A single arginine stood out in a largely nonpolar site on NirD, the nitrite reductase small subunit from an unclassified Salinibacterium.

The target sequence: MTLLESPPHHAPPLLFAPQWHTVCSSSELESGWAVAALVGDRQVAIAVVGGEVFAVSHLDPMSGAPVMARGIVGSRRAEGEGHRPTITSPLLKQVYDLRTGRCYNDPDLMLECYPTRVVDGMVEVGVPM

The starting minibinder, 78 residues long: RRRARYRKLGGKNPRKQIERDLEEWQEEKAKKVRARYLRRGWSPEDVERFAEELFEKIKALAYGMLREHEEYERRRAR

Backbone model:
Amino acid sequence: MTLLESPPHHAPPLLFAPQWHTVCSSSELESGWAVAALVGDRQVAIAVVGGEVFAVSHLDPMSGAPVMARGIVGSRRAEGEGHRPTITSPLLKQVYDLRTGRCYNDPDLMLECYPTRVVDGMVEVGVPM
Amino acid sequence: RRRARYRKLGGKNPRKQIERDLEEWQEEKAKKVRARYLRRGWSPEDVERFAEELFEKIKALAYGMLREHEEYERRRAR
């Protein structure tokens, strides 16, 4: 597993080409932890699970509060698939799939996901223009 | 050990950002939370208590992230 792989493979494609922002060196991230960053005008939580980088909204979908970087990063086994990377809201324990943003607890909740890539050791996050 | 660091590209005042976020939540986002649970059949009394408890947790998380950020910055400055 390497963070030097080319374009993102773990987020839904955007309808339009994203605006890419350089956020940090990949060496500044720790597996199993999330950090908050401002990407353009959006607050984003960036997590590393199993050598993969995920970017999601820092805004908790249930409350709208910018707290997701304090969530618990983990994984769960899905039916018919191996382990899926997750983040659990620190407020009410909703569990979100980091690849799709779906909430396992509440079908009305969706965590916004952004594409990521690593270019020359730097983590980049794509946001809608 | 779980850790979150608040980081802002562009170097703004994180304390002021958190203060604005908390104020906005009370003025705008709390209304959506209340409406959601009222639709789910919760009593107005239970919804209000829930919203108050939620705000206290949100404040604790926000200031926890701020403390970790300020400690990180102090270590880097030394």

That arginine, the target's Arg70, formed a salt bridge with binder Glu68. The binder's opening loop followed the target strand around Ala36, while its two helices covered the target loops around Met62 and Leu91. All the structures came from a model, and the effects on binding were predicted from them, not measured. Each trial altered the parent, meaning the best design so far, and only improvements were kept.

## Trial 1: Both helices

Asp21→Ile + Ile58→Pro made binding far less likely, by the model. In the parent, Asp21 hydrogen-bonded to target Gln43, and Ile58 rested on target Ala65 and Leu91. The variant could not be placed reliably. Proline may have disrupted the second helix, though the first also lost a polar contact group.

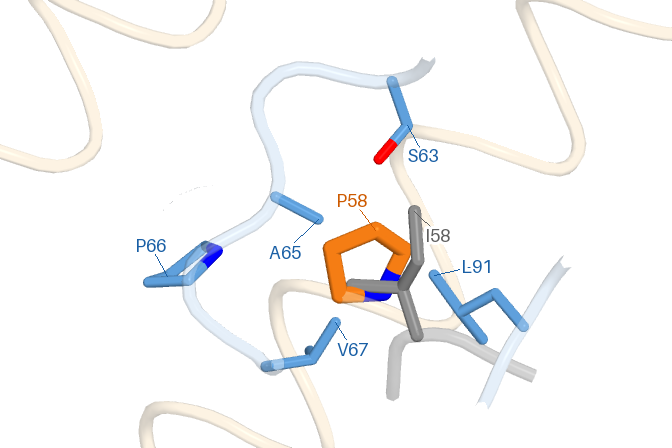
Ile58→Pro near target Ala65 and Leu91, with the old side chain gray, the new one orange and target residues blue. Only one of the repeated predictions is pictured each time, with dashes for its possible hydrogen bonds; some don't hold up in repeat predictions, and the text doesn't count them.

## Trial 2: Moving charges

With Arg7→Met + Tyr37→Phe + Met65→Glu, predicted affinity decreased. Loop residue 7 traded its salt bridge to target Glu28 for contact with Cys24 and Val35. On the helices, Phe37 still met target Met62, while Glu65 touched target Arg70 but lost His58. Either loss could have mattered.

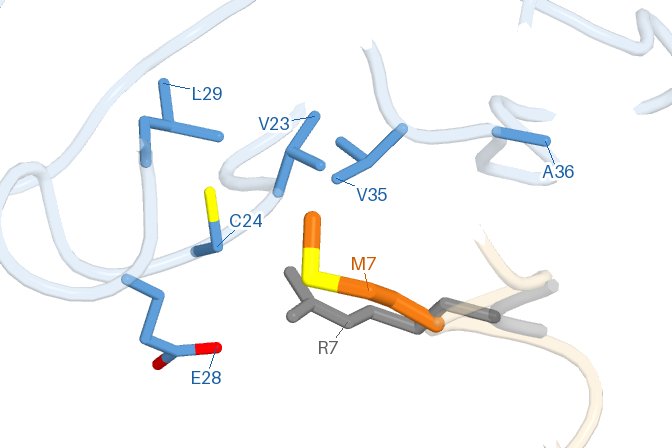
Arg7→Met beside target Cys24, Glu28 and Val35.

## Trial 3: Loop positions 9 and 11

Leu9→Ile + Gly11→Phe increased predicted affinity, and this design became the parent. Leu9 had touched target Val23; Ile9 also reached Cys24, Val35 and Ala37 and made backbone hydrogen bonds with Ala36 and Leu38. Where glycine had no lasting contact, Phe11 covered target Ala36, Ala37, Leu38 and Gln43. Together, the changes probably buried more nonpolar surface and secured the loop along the strand.

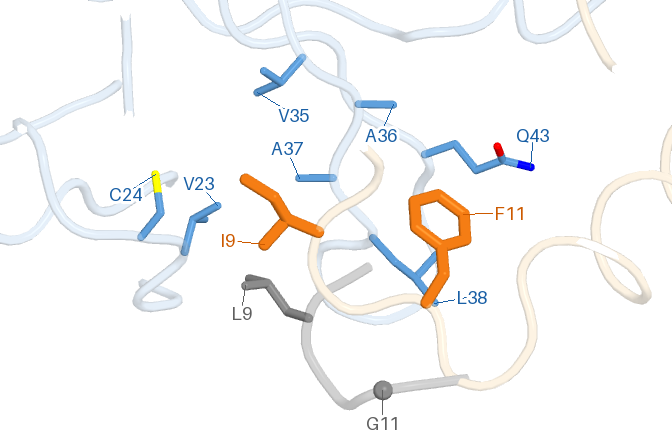
Leu9→Ile + Gly11→Phe near target Val23, Ala37 and Leu38, with the old binder laid onto the new pose.

## Trial 4: Loop and second helix

Phe11→Tyr + Lys57→Arg + Ile58→Ala lowered predicted affinity. Tyr11 kept the ring's contacts and added a hydrogen bond to target Gln43, and Arg57 gained one to the backbone of target Leu91. Ala58, however, no longer reached target Ala65, so lost packing may have outweighed the new bonds.

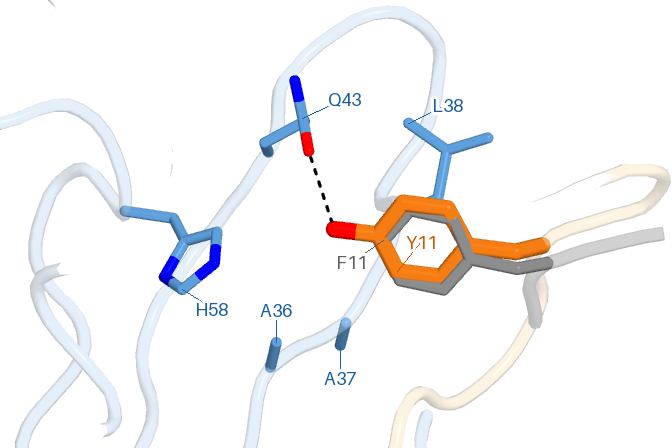
Phe11→Tyr beside target Leu38 and Gln43.

## Trial 5: Relocating a ring

The model found Phe11→Ile + Arg36→Tyr less likely to bind. Ile11 retained only target Leu38, suggesting that a branched side chain could not cover the strand as a ring did. On the first helix, residue 36 exchanged a hydrogen bond to the target's Met62 backbone for one to its Asp106.

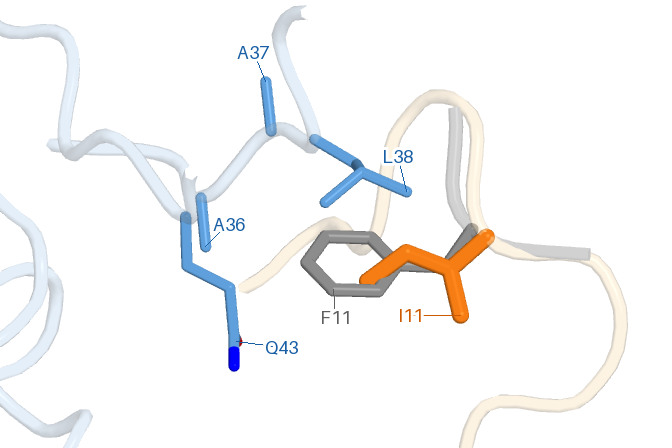
Phe11→Ile against target Ala36, Ala37, Leu38 and Gln43.

## Trial 6: Neutral replacements

Arg2→Tyr + Asp21→Thr + Glu68→Asn decreased predicted affinity sharply. Residue 2 had little contact either way, and Thr21 still bonded to target Gln43. Neutral Asn68 lost the salt bridge to target Arg70, a plausible cause, although binder Lys29 also lost its hydrogen bond to the backbone of target Gly64.

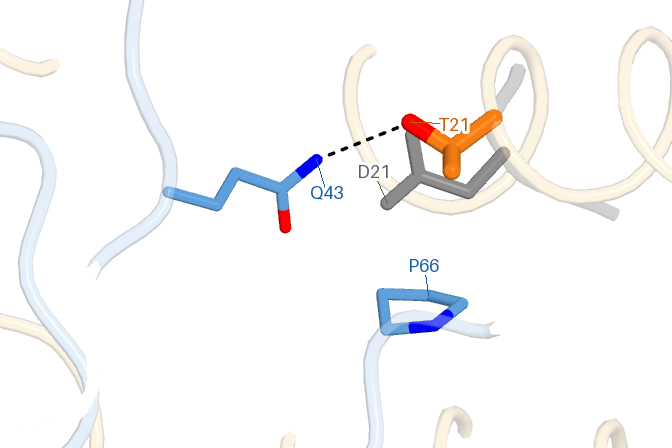
Asp21→Thr beside target Gln43 and Pro66.

## Trial 7: Aromatics at 8 and 54

Lys8→Phe + Leu54→Tyr was less likely to bind, by the model. Phe8 settled on target Ala36, and Tyr54, on the second helix, added target Ser63 to Leu91 and Leu92. Binder Met65 lost target Val67, but the contacts offered no clear explanation.

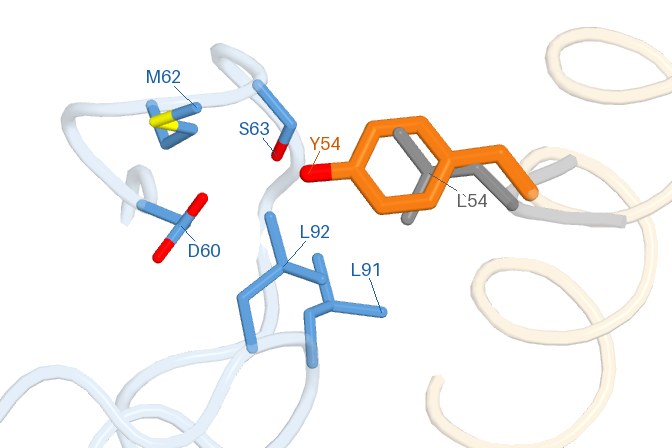
Leu54→Tyr near target Ser63, Leu91 and Leu92.

## Trial 8: Nonpolar replacements

After Arg7→Ile + Arg36→Ala + Leu61→Phe, predicted affinity fell. Removing the arginines cost the salt bridge to target Glu28 and the hydrogen bond to the Met62 backbone. On the second helix, Phe61 kept target Arg70, Pro90 and Leu91 but lost Val67, perhaps fitting less snugly than leucine.

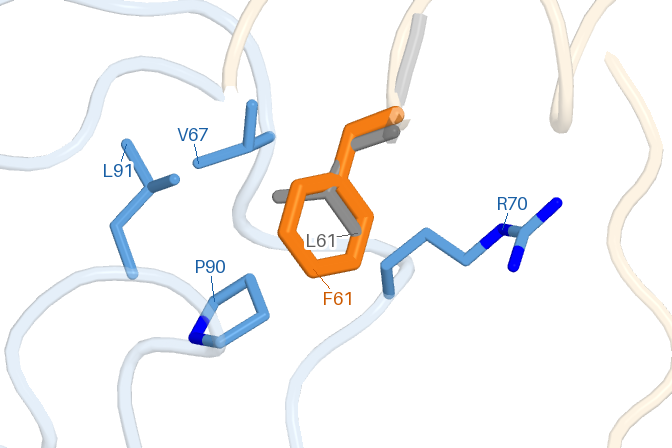
Leu61→Phe among target Val67, Arg70, Pro90 and Leu91.

## Trial 9: Valine and amides

Arg7→Val + Asp21→Asn + Arg36→Gln reduced predicted affinity. Val7 lay against target Ala69 and Arg70, without the salt bridge to Glu28 or the backbone bond to Ala36, which suggested a shifted loop. Asn21 preserved aspartate's contacts, while Gln36 touched target Met62 without hydrogen-bonding to it.

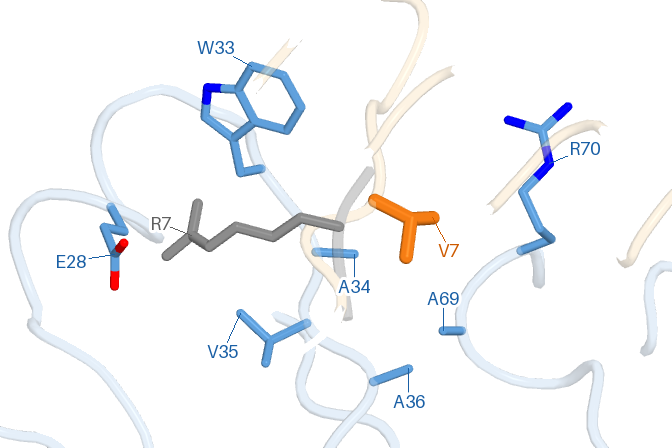
Arg7→Val with target Glu28, Ala36, Ala69 and Arg70.

## Trial 10: Less positive charge

Arg1→Met + Arg2→Glu + Lys57→Glu left predicted affinity about the same, and the parent stayed. All three original residues had only grazed the target, which probably explained the tolerance. Afterward, only Glu57 made steady contact, with target Leu91.

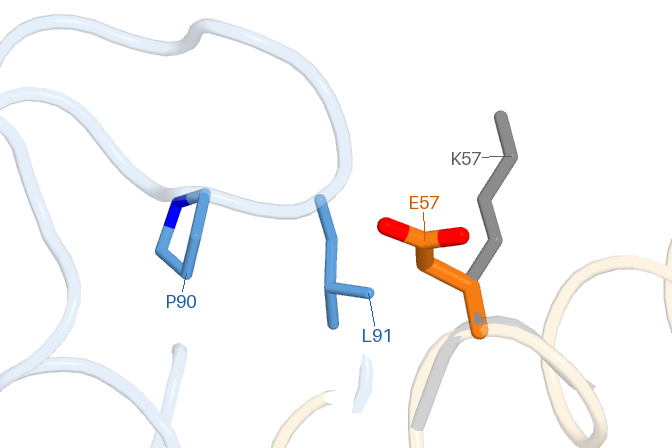
Lys57→Glu beside target Pro90 and Leu91.

## Trial 11: Side-chain size

Arg7→Trp + Ile58→Val made binding less likely in the model. Trp7 merely brushed target Ala36, losing both the backbone bond there and the salt bridge to Glu28. Val58 still met target Ala65 and Leu91, making the loop change the likelier cause.

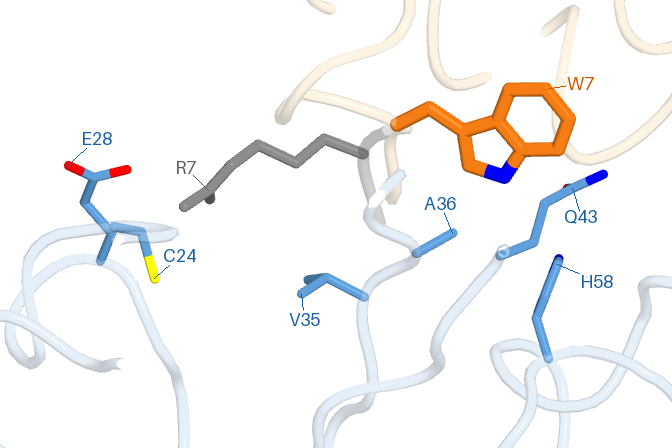
Arg7→Trp near target Glu28 and Ala36.

## Trial 12: Loop positions 3, 6 and 8

With Arg3→Glu + Tyr6→Pro + Lys8→Tyr, predicted affinity increased, giving a new parent. Glu3 had no stable contact. Tyr6 had rested on target Ala36, Ala69 and Arg70, whereas Pro6 only skimmed the surface. Tyr8 now lay against target Ala36, which lysine had hardly reached.

Binder Arg7 gave up target Glu28, bonded to the backbone of target Ala34 and approached the similarly charged Arg70. Its salt bridge was therefore dispensable in this setting. Proline may have stiffened the loop into a useful shape, but no change was tested alone.

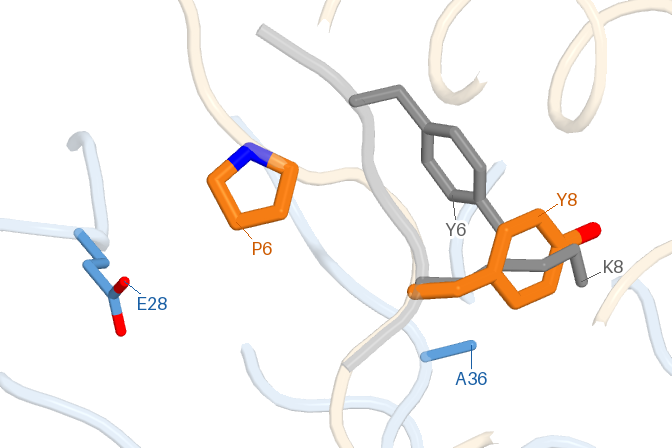
Tyr6→Pro + Lys8→Tyr near target Glu28 and Ala36, with the old binder laid onto the new pose.

## Trial 13: Loop positions 6, 8 and 11

Pro6→Leu + Tyr8→Lys + Phe11→Ile was far less likely to bind, by the model. Leu6 gained target Ala36, but Lys8 made only glancing contacts, and Ile11 again held just target Leu38. Binder Arg7 also lost its bond to target Ala34. Removing both rings probably loosened the loop's hold on the strand.

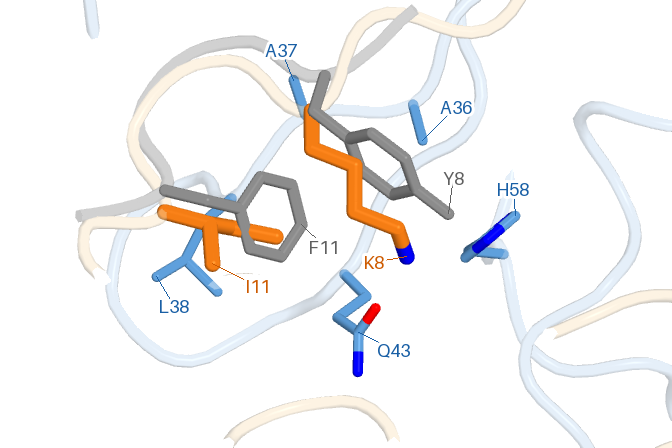
Phe11→Ile + Tyr8→Lys near target Ala36, Leu38 and Gln43.

## Trial 14: The loop's arginines

Under Arg5→Lys + Arg7→Asn, predicted affinity was essentially unchanged, so the parent remained. Residue 5 swapped a salt bridge with target Glu30 for a hydrogen bond to the backbone of target Ser27. Asn7 kept only the backbone bond to target Ala36; relief from repulsion by Arg70 may have offset its lost contacts.

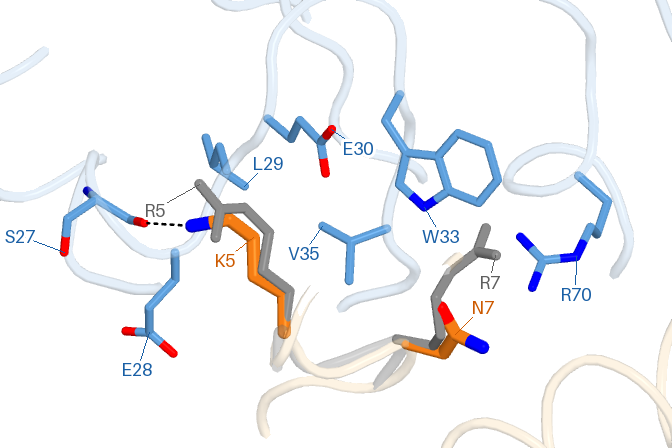
Arg7→Asn + Arg5→Lys with target Ser27, Glu30 and Arg70.

## Trial 15: Related side chains

Arg7→Lys + Ile9→Val was about as likely to bind as the parent, by the model, and was not kept. Lys7 lost target Trp33, and Val9 lost target Val35 and Ala37. Both retained their hydrogen bonds to the target backbone, which may have mattered more.

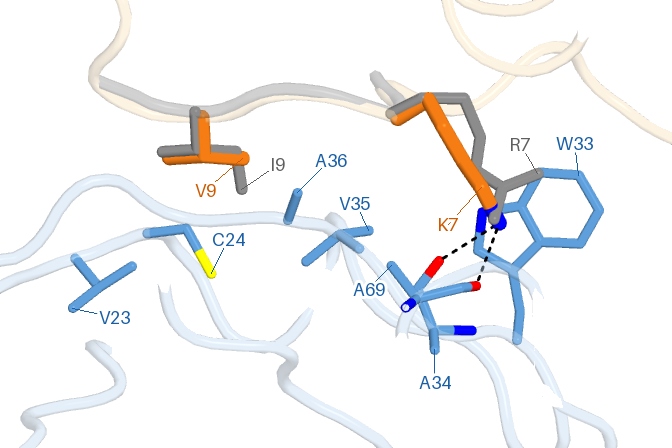
Ile9→Val + Arg7→Lys near target Val23, Trp33 and Ala36.

## Trial 16: Positions 7, 8 and 54

Arg7→Leu + Tyr8→Phe + Leu54→Ala decreased predicted affinity. Leu7 kept its backbone bond to target Ala36 but lost Trp33 and the hydrogen bonds to Ala34 and Ala69. Phe8 sat much as tyrosine had, while Ala54 scarcely reached target Leu91. The losses at 7 and 54 were both plausible causes.

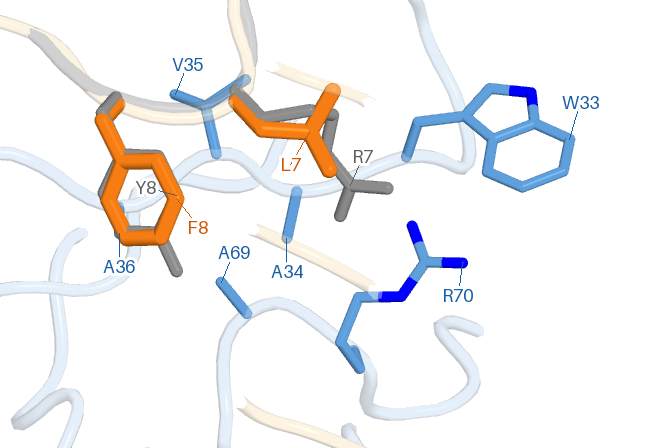
Arg7→Leu + Tyr8→Phe near target Ala34, Ala36 and Ala69.

## What the predictions favored

The best design came from trial 12. It carried Arg3→Glu + Tyr6→Pro + Lys8→Tyr + Leu9→Ile + Gly11→Phe, with a confidently modelled interface and higher predicted affinity than the start.

Its sequence: RREARPRYIGFKNPRKQIERDLEEWQEEKAKKVRARYLRRGWSPEDVERFAEELFEKIKALAYGMLREHEEYERRRAR

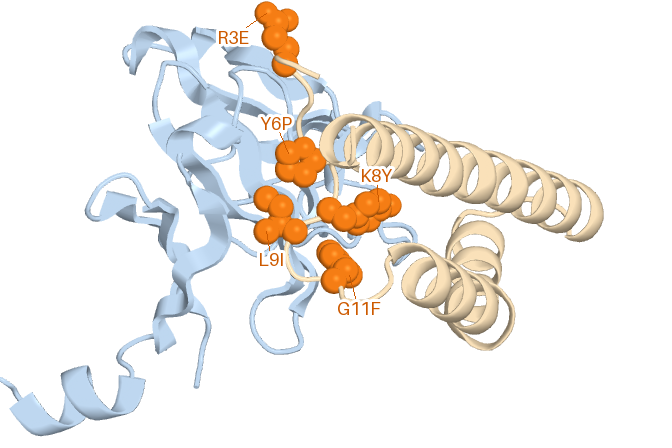
The final complex, with the target pale blue, the binder pale orange and side chains that differ from the start as orange spheres.

The predictions favored a binder loop paired, backbone to backbone, with target Ala36 and Leu38. That loop carried a branched nonpolar residue at 9, phenylalanine at 11, and proline at 6 together with tyrosine at 8. Position 7 accepted arginine, lysine or asparagine, whereas every design with a hydrophobic residue there fared worse.

On the helices, the favored design kept Asp21 against target Gln43, aliphatic side chains at 54, 58 and 61 around target Leu91, and Glu68 paired with target Arg70. Because changes always came in groups, these preferences remained inferences. The predictions argued against isoleucine at 11, proline in the second helix, alanine at 54 or 58, and removing the negative charge that faced the site's arginine.